# An antibody Fv against a Synechococcus S1 motif protein

Our target was an S1 motif domain-containing protein from an unclassified Synechococcus, possibly just one domain of it: MARKNRRKIRGTDGDDELIGTKKKNKLYGYDGDDVIDGGAGGKNKAWGGNGADTFVTRDSKGYLKIMDFEVGRDLIEFCGCASTRIEMRGDNAWILKGSTVKAVVVGVDESDLTMDFANGIIF

We started from this antibody Fv: VH: QVQLVQSGAEVKKPGASVKVSCKASGYNFASRDINWVRQAPGQGLEWMGWILAFARDTDYAQKVQGRVTMTADTSTSTAYMDLRSLRSDDTAVYYCARYNASSSTWAIDVWGQGTTVTVSS VL: DIVMTQTPLSLSVTPGQPASISCKSSQSLVSESGYTSLYWYLQKPGQPPQLLIYEVSNRFSGVPDRFSGSGSGTDFTLKISRVEAEDVGIYYCMQMLEDPYTFGQGTKVEIK

H: and L: mark the antibody's heavy and light chains, and residues without a prefix belong to the target. Numbering runs sequentially along each chain and follows no antibody convention. Every structure and binding outcome here was computed from models, and none was measured.

The site combined strand residues, including K8, R10, K26, Y28 and W47, with loops carrying T12, D13 and Y30. In the starting model, CDR-H2 lay against the aromatic group of Y28, Y30 and W47, while CDR-H3 reached T12, D13 and Y30. Acidic side chains from both antibody chains paired with the basic R7, K8, R10 and K26.

Each candidate was made from the best design so far, which we will call the baseline, and was compared with it.

## Around K8 and the edge of CDR-H1

Once L:D99W was in the sequence, predicted affinity was lower, so the baseline stood. This CDR-L3 aspartate had formed a salt bridge with K8, whereas the tryptophan version could not be placed with confidence. Losing the charge pair and adding a bulky ring were both plausible causes.

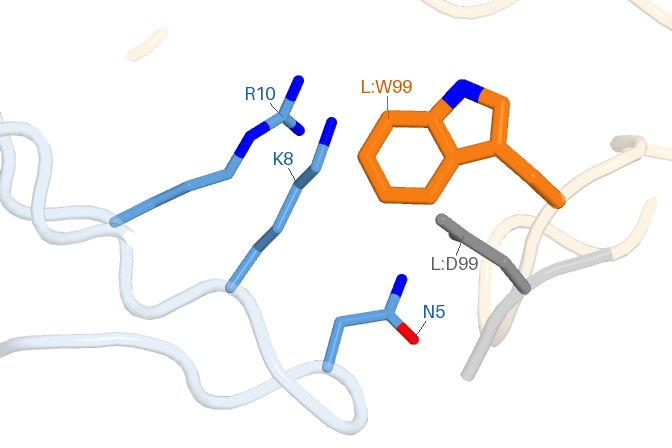
L:D99W is shown with target N5, K8 and R10, with the old side chain in gray, the new one in orange and target residues in blue. Throughout, dashed lines are the polar contacts of just the one model drawn; only those that persist from model to model count as bonds in the text.

H:S31W left the antibody a far weaker binder in the prediction, and it was dropped. The serine, in CDR-H1, had only grazed Y30 and D31. Tryptophan may have been too large for that spot, although the mutant gave no reliable structure in which to check.

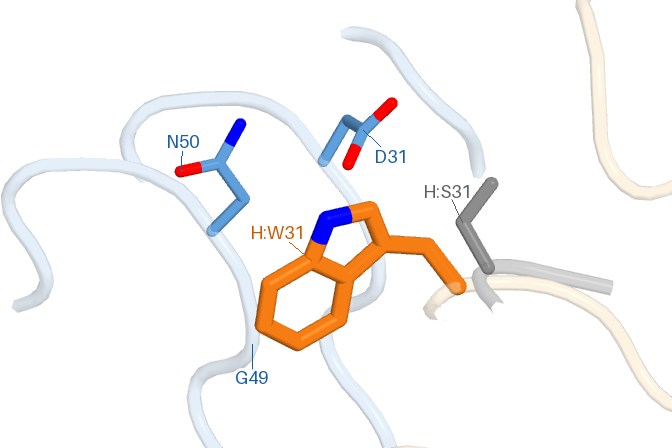
H:S31W is shown with target D31, G49 and N50.

## CDR-H3 at T12 and D13

Relative to the baseline, H:S102K was predicted to strongly disfavor complex formation, and it was set aside. The serine had made only glancing contact with T12 and D13, and the lysine variant had no dependable binding geometry. A positive charge near D13 might sound attractive, but a salt bridge needs room and the proper angle, which this position may not have offered.

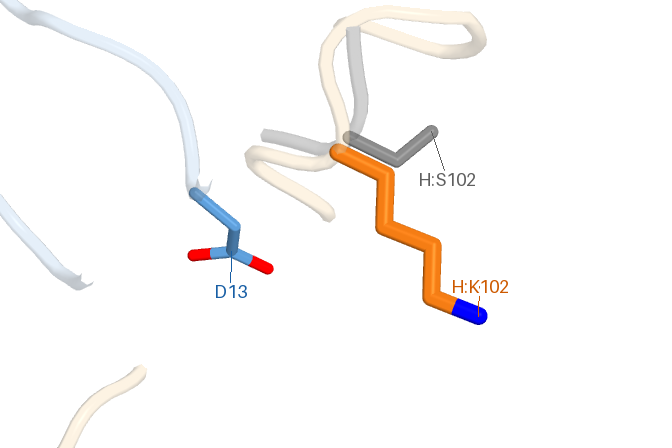
H:S102K is shown with target D13.

With H:W106Y in place, computed affinity was about the same, and the baseline kept its tryptophan. Both rings rested against T12, so the smaller aromatic appeared sufficient for that contact.

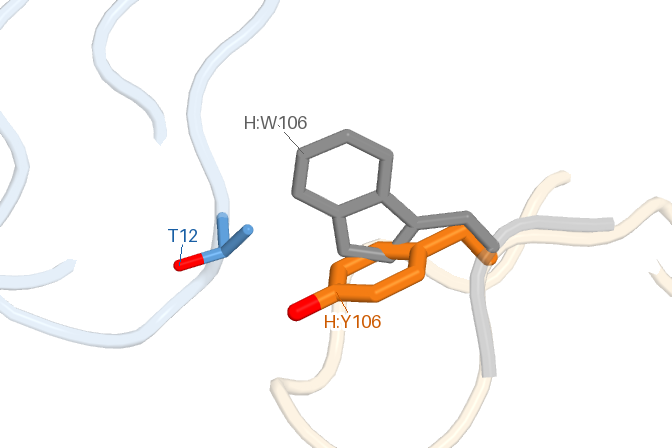
H:W106Y is shown with target T12.

H:A101P made the antibody a stronger predicted binder and became the new baseline. Alanine had touched Y30 and shared a backbone hydrogen bond with D13. Proline lay against both T12 and Y30, though that hydrogen bond was absent from this model. Elsewhere, H:A55 stopped packing against Y28, as did H:D57 against K26. Because proline's ring restricts the backbone, it may have steadied CDR-H3 in a useful shape while adding a compact nonpolar surface.

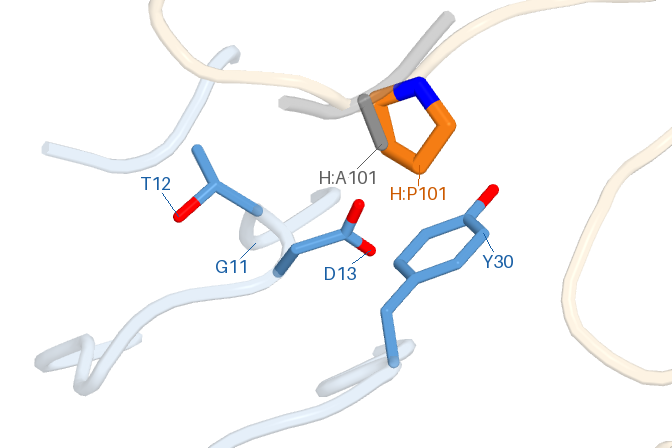
H:A101P is shown with target G11, T12, D13 and Y30.

## The lysines K4, K8 and K26

Against the proline-bearing baseline, L:S31F seemed to leave modelled complex formation unaffected, and it was not adopted. The CDR-L1 serine had brushed K4, and the phenylalanine found no consistent partner on the target. Apparently little was lost or gained.

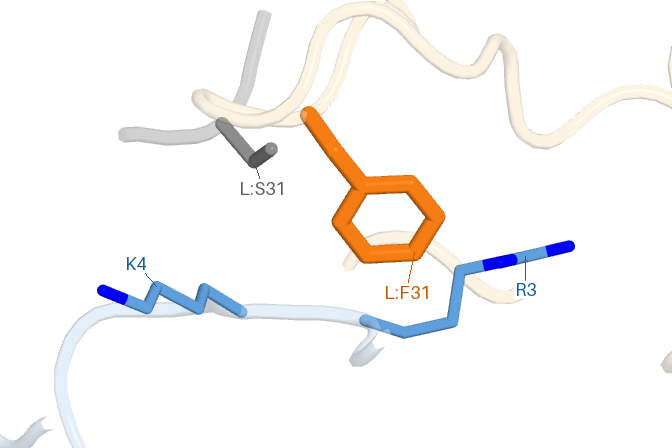
L:S31F is shown with target R3 and K4.

Once L:D99E was introduced, expected affinity was essentially unchanged, so aspartate stayed. Glutamate preserved the salt bridge to K8, while the binding pose shifted and brought H:W50 against R10 and H:A55 against Y28. Set beside the tryptophan result, this suggested that an acid suited the position and that its exact length mattered little.

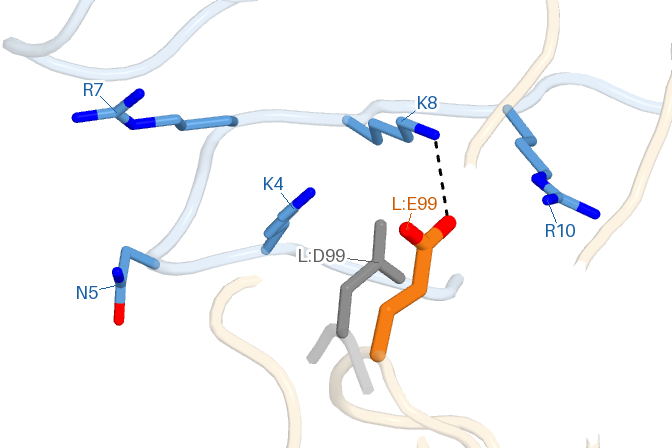
L:D99E is shown with target K4, N5, R7, K8 and R10.

H:D59L left an equally good binder by prediction, and the baseline did not change. This CDR-H2 aspartate had formed salt bridges with K8 and K26. Leucine scarcely reached K8, while H:A55 gained contact with Y28. Those salt bridges thus looked dispensable, perhaps because pairing charges carries the cost of pulling them away from water.

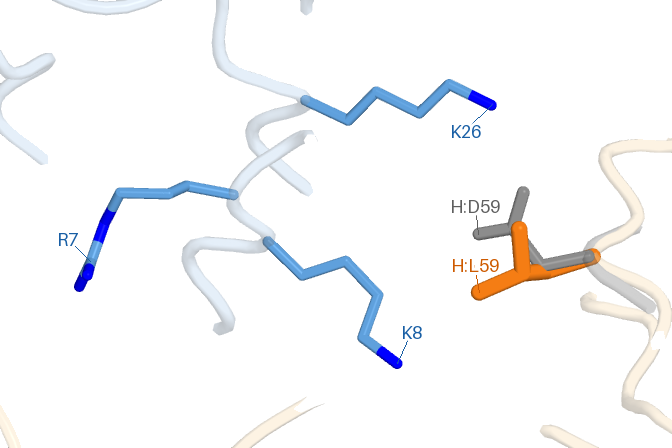
H:D59L is shown with target R7, K8 and K26.

## CDR-H3 between R10 and Y30

Relative to the baseline, H:Y99F was predicted to favor complex formation, and it was carried forward with H:A101P. Tyrosine had leaned on R10, whereas phenylalanine, the same ring without its hydroxyl, met Y30.

The neighbors changed too. H:P101 and H:S103 gained backbone hydrogen bonds to D13, H:W106 moved from T12 to R10, and H:R32 lost its salt bridge to D13. One reasonable reading was that the less polar ring suited Y30 and let the loop settle more closely along D13.

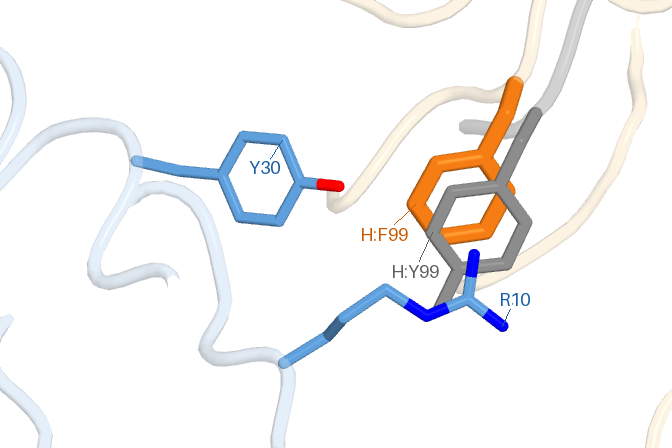
H:Y99F is shown with target R10 and Y30.

## The target's N-terminus and the T12 to G14 loop

When L:S31F was added to H:Y99F+H:A101P, predicted affinity rose, and this candidate became the baseline. Where serine had only skimmed K4, phenylalanine now lay against R3 and K4, whose long side chains can offer a ring both hydrocarbon surface and positive charge. H:S103 gained a hydrogen bond to D13, and the backbone of L:M96 gained one to R10. Meanwhile, the salt bridge from H:D33 to R10 disappeared, along with the hydrogen bond from L:S33 to the K4 backbone.

Recall that this same mutation had been neutral earlier. The two backgrounds differed only by H:Y99F, so the heavy-chain change may have positioned the complex so that the light-chain ring could engage.

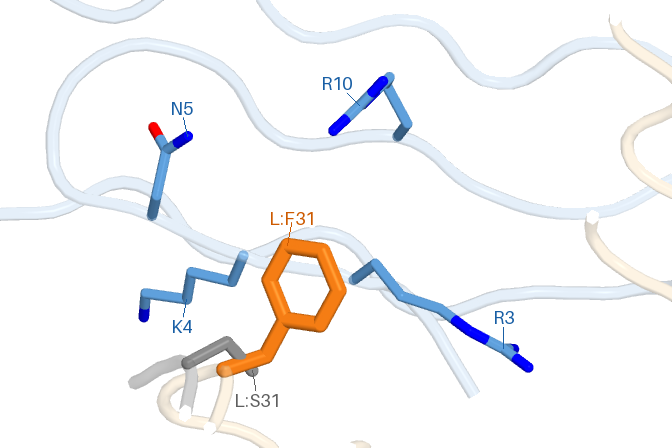
L:S31F is shown with target R3, K4, N5 and R10.

H:S103L left the antibody about as good a binder in the calculation, and it was not kept. Serine had hydrogen-bonded to T12, D13 and the backbone of G14. Leucine replaced those side-chain bonds with packing against T12 and G14, and retained the bond from its own backbone to D13. H:R32 also regained its salt bridge to D13, while H:W50 lost contact with K8. The exchanges seemed to cancel out.

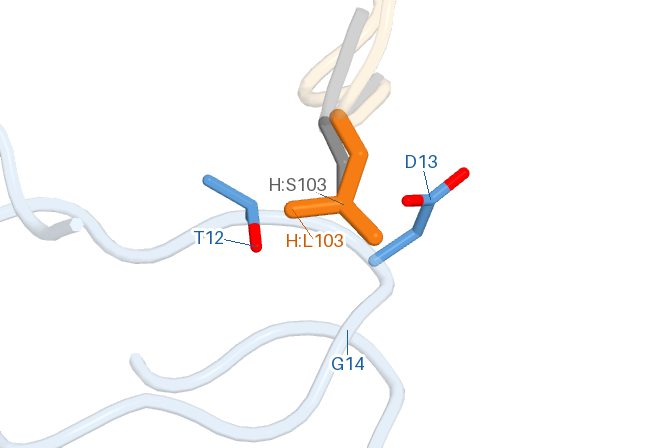
H:S103L is shown with target T12, D13 and G14.

Compared with the baseline, L:Y35L had no clear effect on predicted complex formation, so tyrosine remained. That CDR-L1 ring had covered M1 and R3, while leucine reached only R3. The contact with M1 probably contributed little.

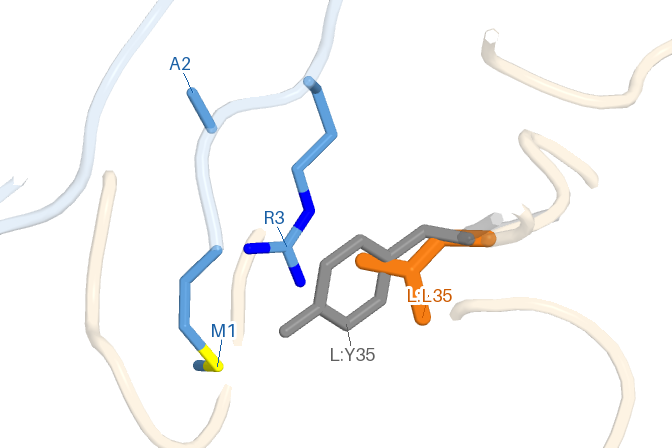
L:Y35L is shown with target M1, A2 and R3.

## The CDR3 loops from R10 to G14

Once H:S102Y was in the sequence, computed affinity was lower, and the candidate was discarded. Tyrosine pressed against D13 where serine had hardly touched the target, and H:D59 gained a salt bridge to K8. These added contacts did not explain the decline. Since lysine had also fared badly here, the position seemed to prefer a small residue.

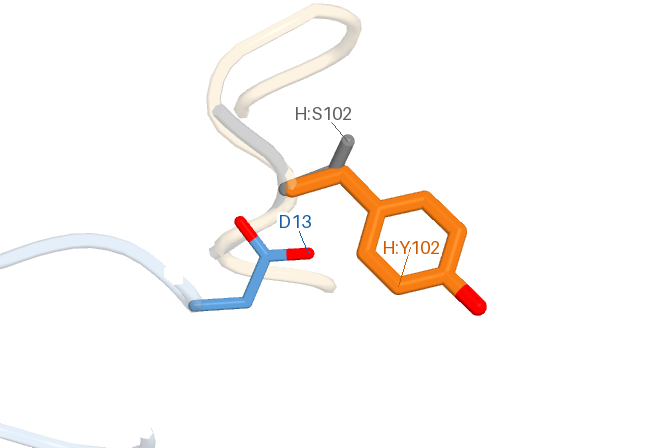
H:S102Y is shown with target D13.

L:M96E gave a binder of much the same predicted strength, and methionine was retained. In CDR-L3, glutamate kept the backbone hydrogen bond to R10 and added a salt bridge to the same arginine. The cost of partly burying a new charge may have offset that attraction.

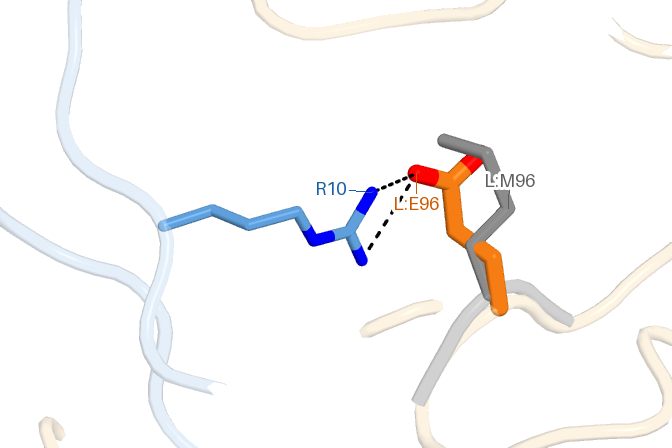
L:M96E is shown with target R10.

Relative to the baseline, H:S103Y appeared to leave modelled binding unaffected, and serine stayed. Tyrosine gave up the side-chain hydrogen bonds to T12, D13 and G14 but held the backbone bond to D13. Serine, leucine and tyrosine all shared that bond, suggesting that the main chain mattered more here than the side chain.

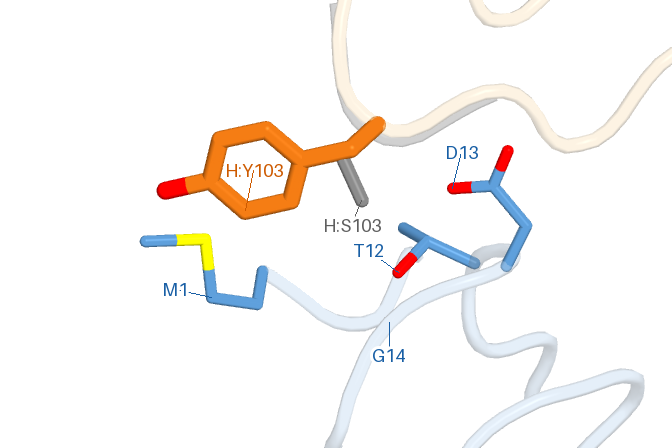
H:S103Y is shown with target M1, T12, D13 and G14.

With H:W106F, expected affinity hardly moved, and neither did the baseline. Tryptophan had rested against R3 and R10 and donated a hydrogen bond to the G11 backbone. Phenylalanine could not make that bond, but it kept both arginine contacts and added T12. In CDR-H2, H:F54 gained Y30 and H:A55 gained Y28, while H:W50 lost K8 and Y28. As with tyrosine earlier, another aromatic ring seemed able to stand in.

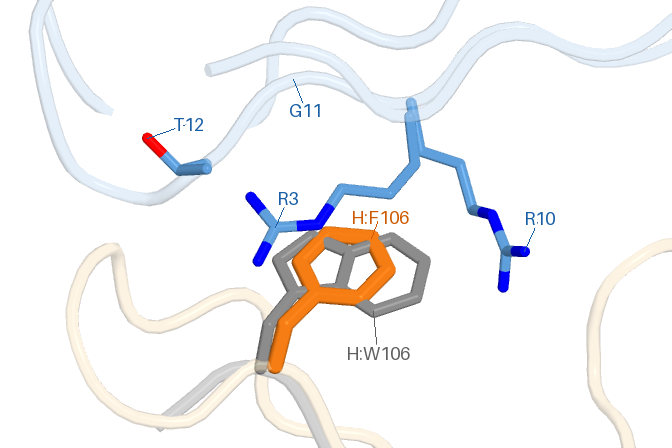
H:W106F is shown with target R3, R10, G11 and T12.

H:P101Q left the antibody a far weaker predicted binder, so proline stayed. Glutamine reproduced the packing against T12 and Y30 and the backbone bond to D13, so its own contacts did not account for the drop. Nearby, H:F99 lost Y30 and H:S103 lost a hydrogen bond to D13, although H:F54 gained Y30 and salt bridges formed from H:R32 to D13 and from H:D59 to K8. Proline had now outranked both alanine and glutamine, which was consistent with a role in shaping the loop.

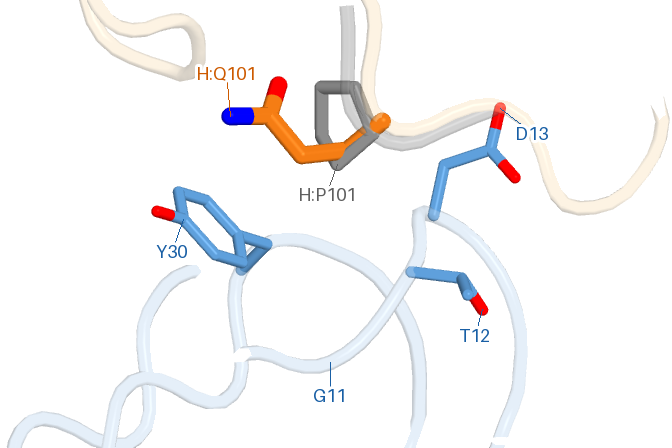
H:P101Q is shown with target G11, T12, D13 and Y30.

## The whole interface

The best design overall was H:Y99F+H:A101P+L:S31F, with this sequence: VH: QVQLVQSGAEVKKPGASVKVSCKASGYNFASRDINWVRQAPGQGLEWMGWILAFARDTDYAQKVQGRVTMTADTSTSTAYMDLRSLRSDDTAVYYCARFNPSSSTWAIDVWGQGTTVTVSS VL: DIVMTQTPLSLSVTPGQPASISCKSSQSLVFESGYTSLYWYLQKPGQPPQLLIYEVSNRFSGVPDRFSGSGSGTDFTLKISRVEAEDVGIYYCMQMLEDPYTFGQGTKVEIK

Its predicted binding was far better than that of the starting antibody, and its interface was modelled with confidence.

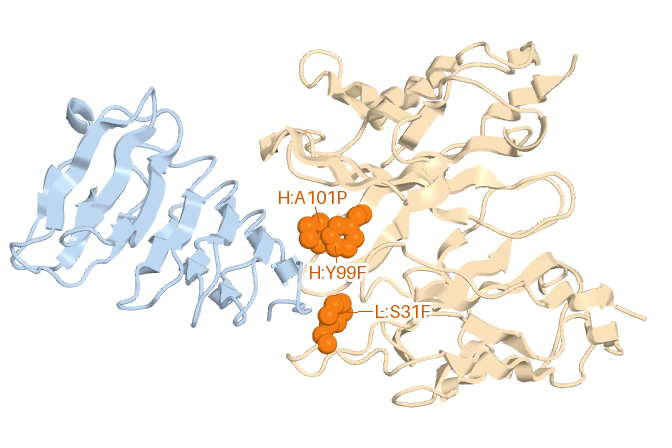
The whole final complex is shown with the target in pale blue, the antibody in pale orange and the side chains that differ from the start as orange spheres.

So what did this target want from a binder? The predictions favored a CDR-H3 with phenylalanine at H:99 against Y30, proline at H:101 against T12 and Y30, and a small serine at H:102, with the loop's backbone bonded to D13. With that loop in place, they also favored phenylalanine at L:31 against R3 and K4. Either acid served at L:99 opposite K8, and every aromatic tried served at H:106.

In the final model, H:W50, H:L52, H:F54 and H:A55 covered the target's aromatic patch. H:D33 hydrogen-bonded to Y30, and H:D57, L:E32 and L:E55 paired with K26, K4 and R3, respectively. None of these antibody positions was mutated, so the case for nonpolar groups over the patch and acids around it rested on the modelled contacts alone.

The predictions tolerated the substitutions tried at H:59, H:103, L:35 and L:96, where gaining or losing a polar bond or a small contact made little difference. They argued against tryptophan at H:31 or L:99, against long or bulky side chains at H:102, and against trading the proline at H:101 for a more flexible residue.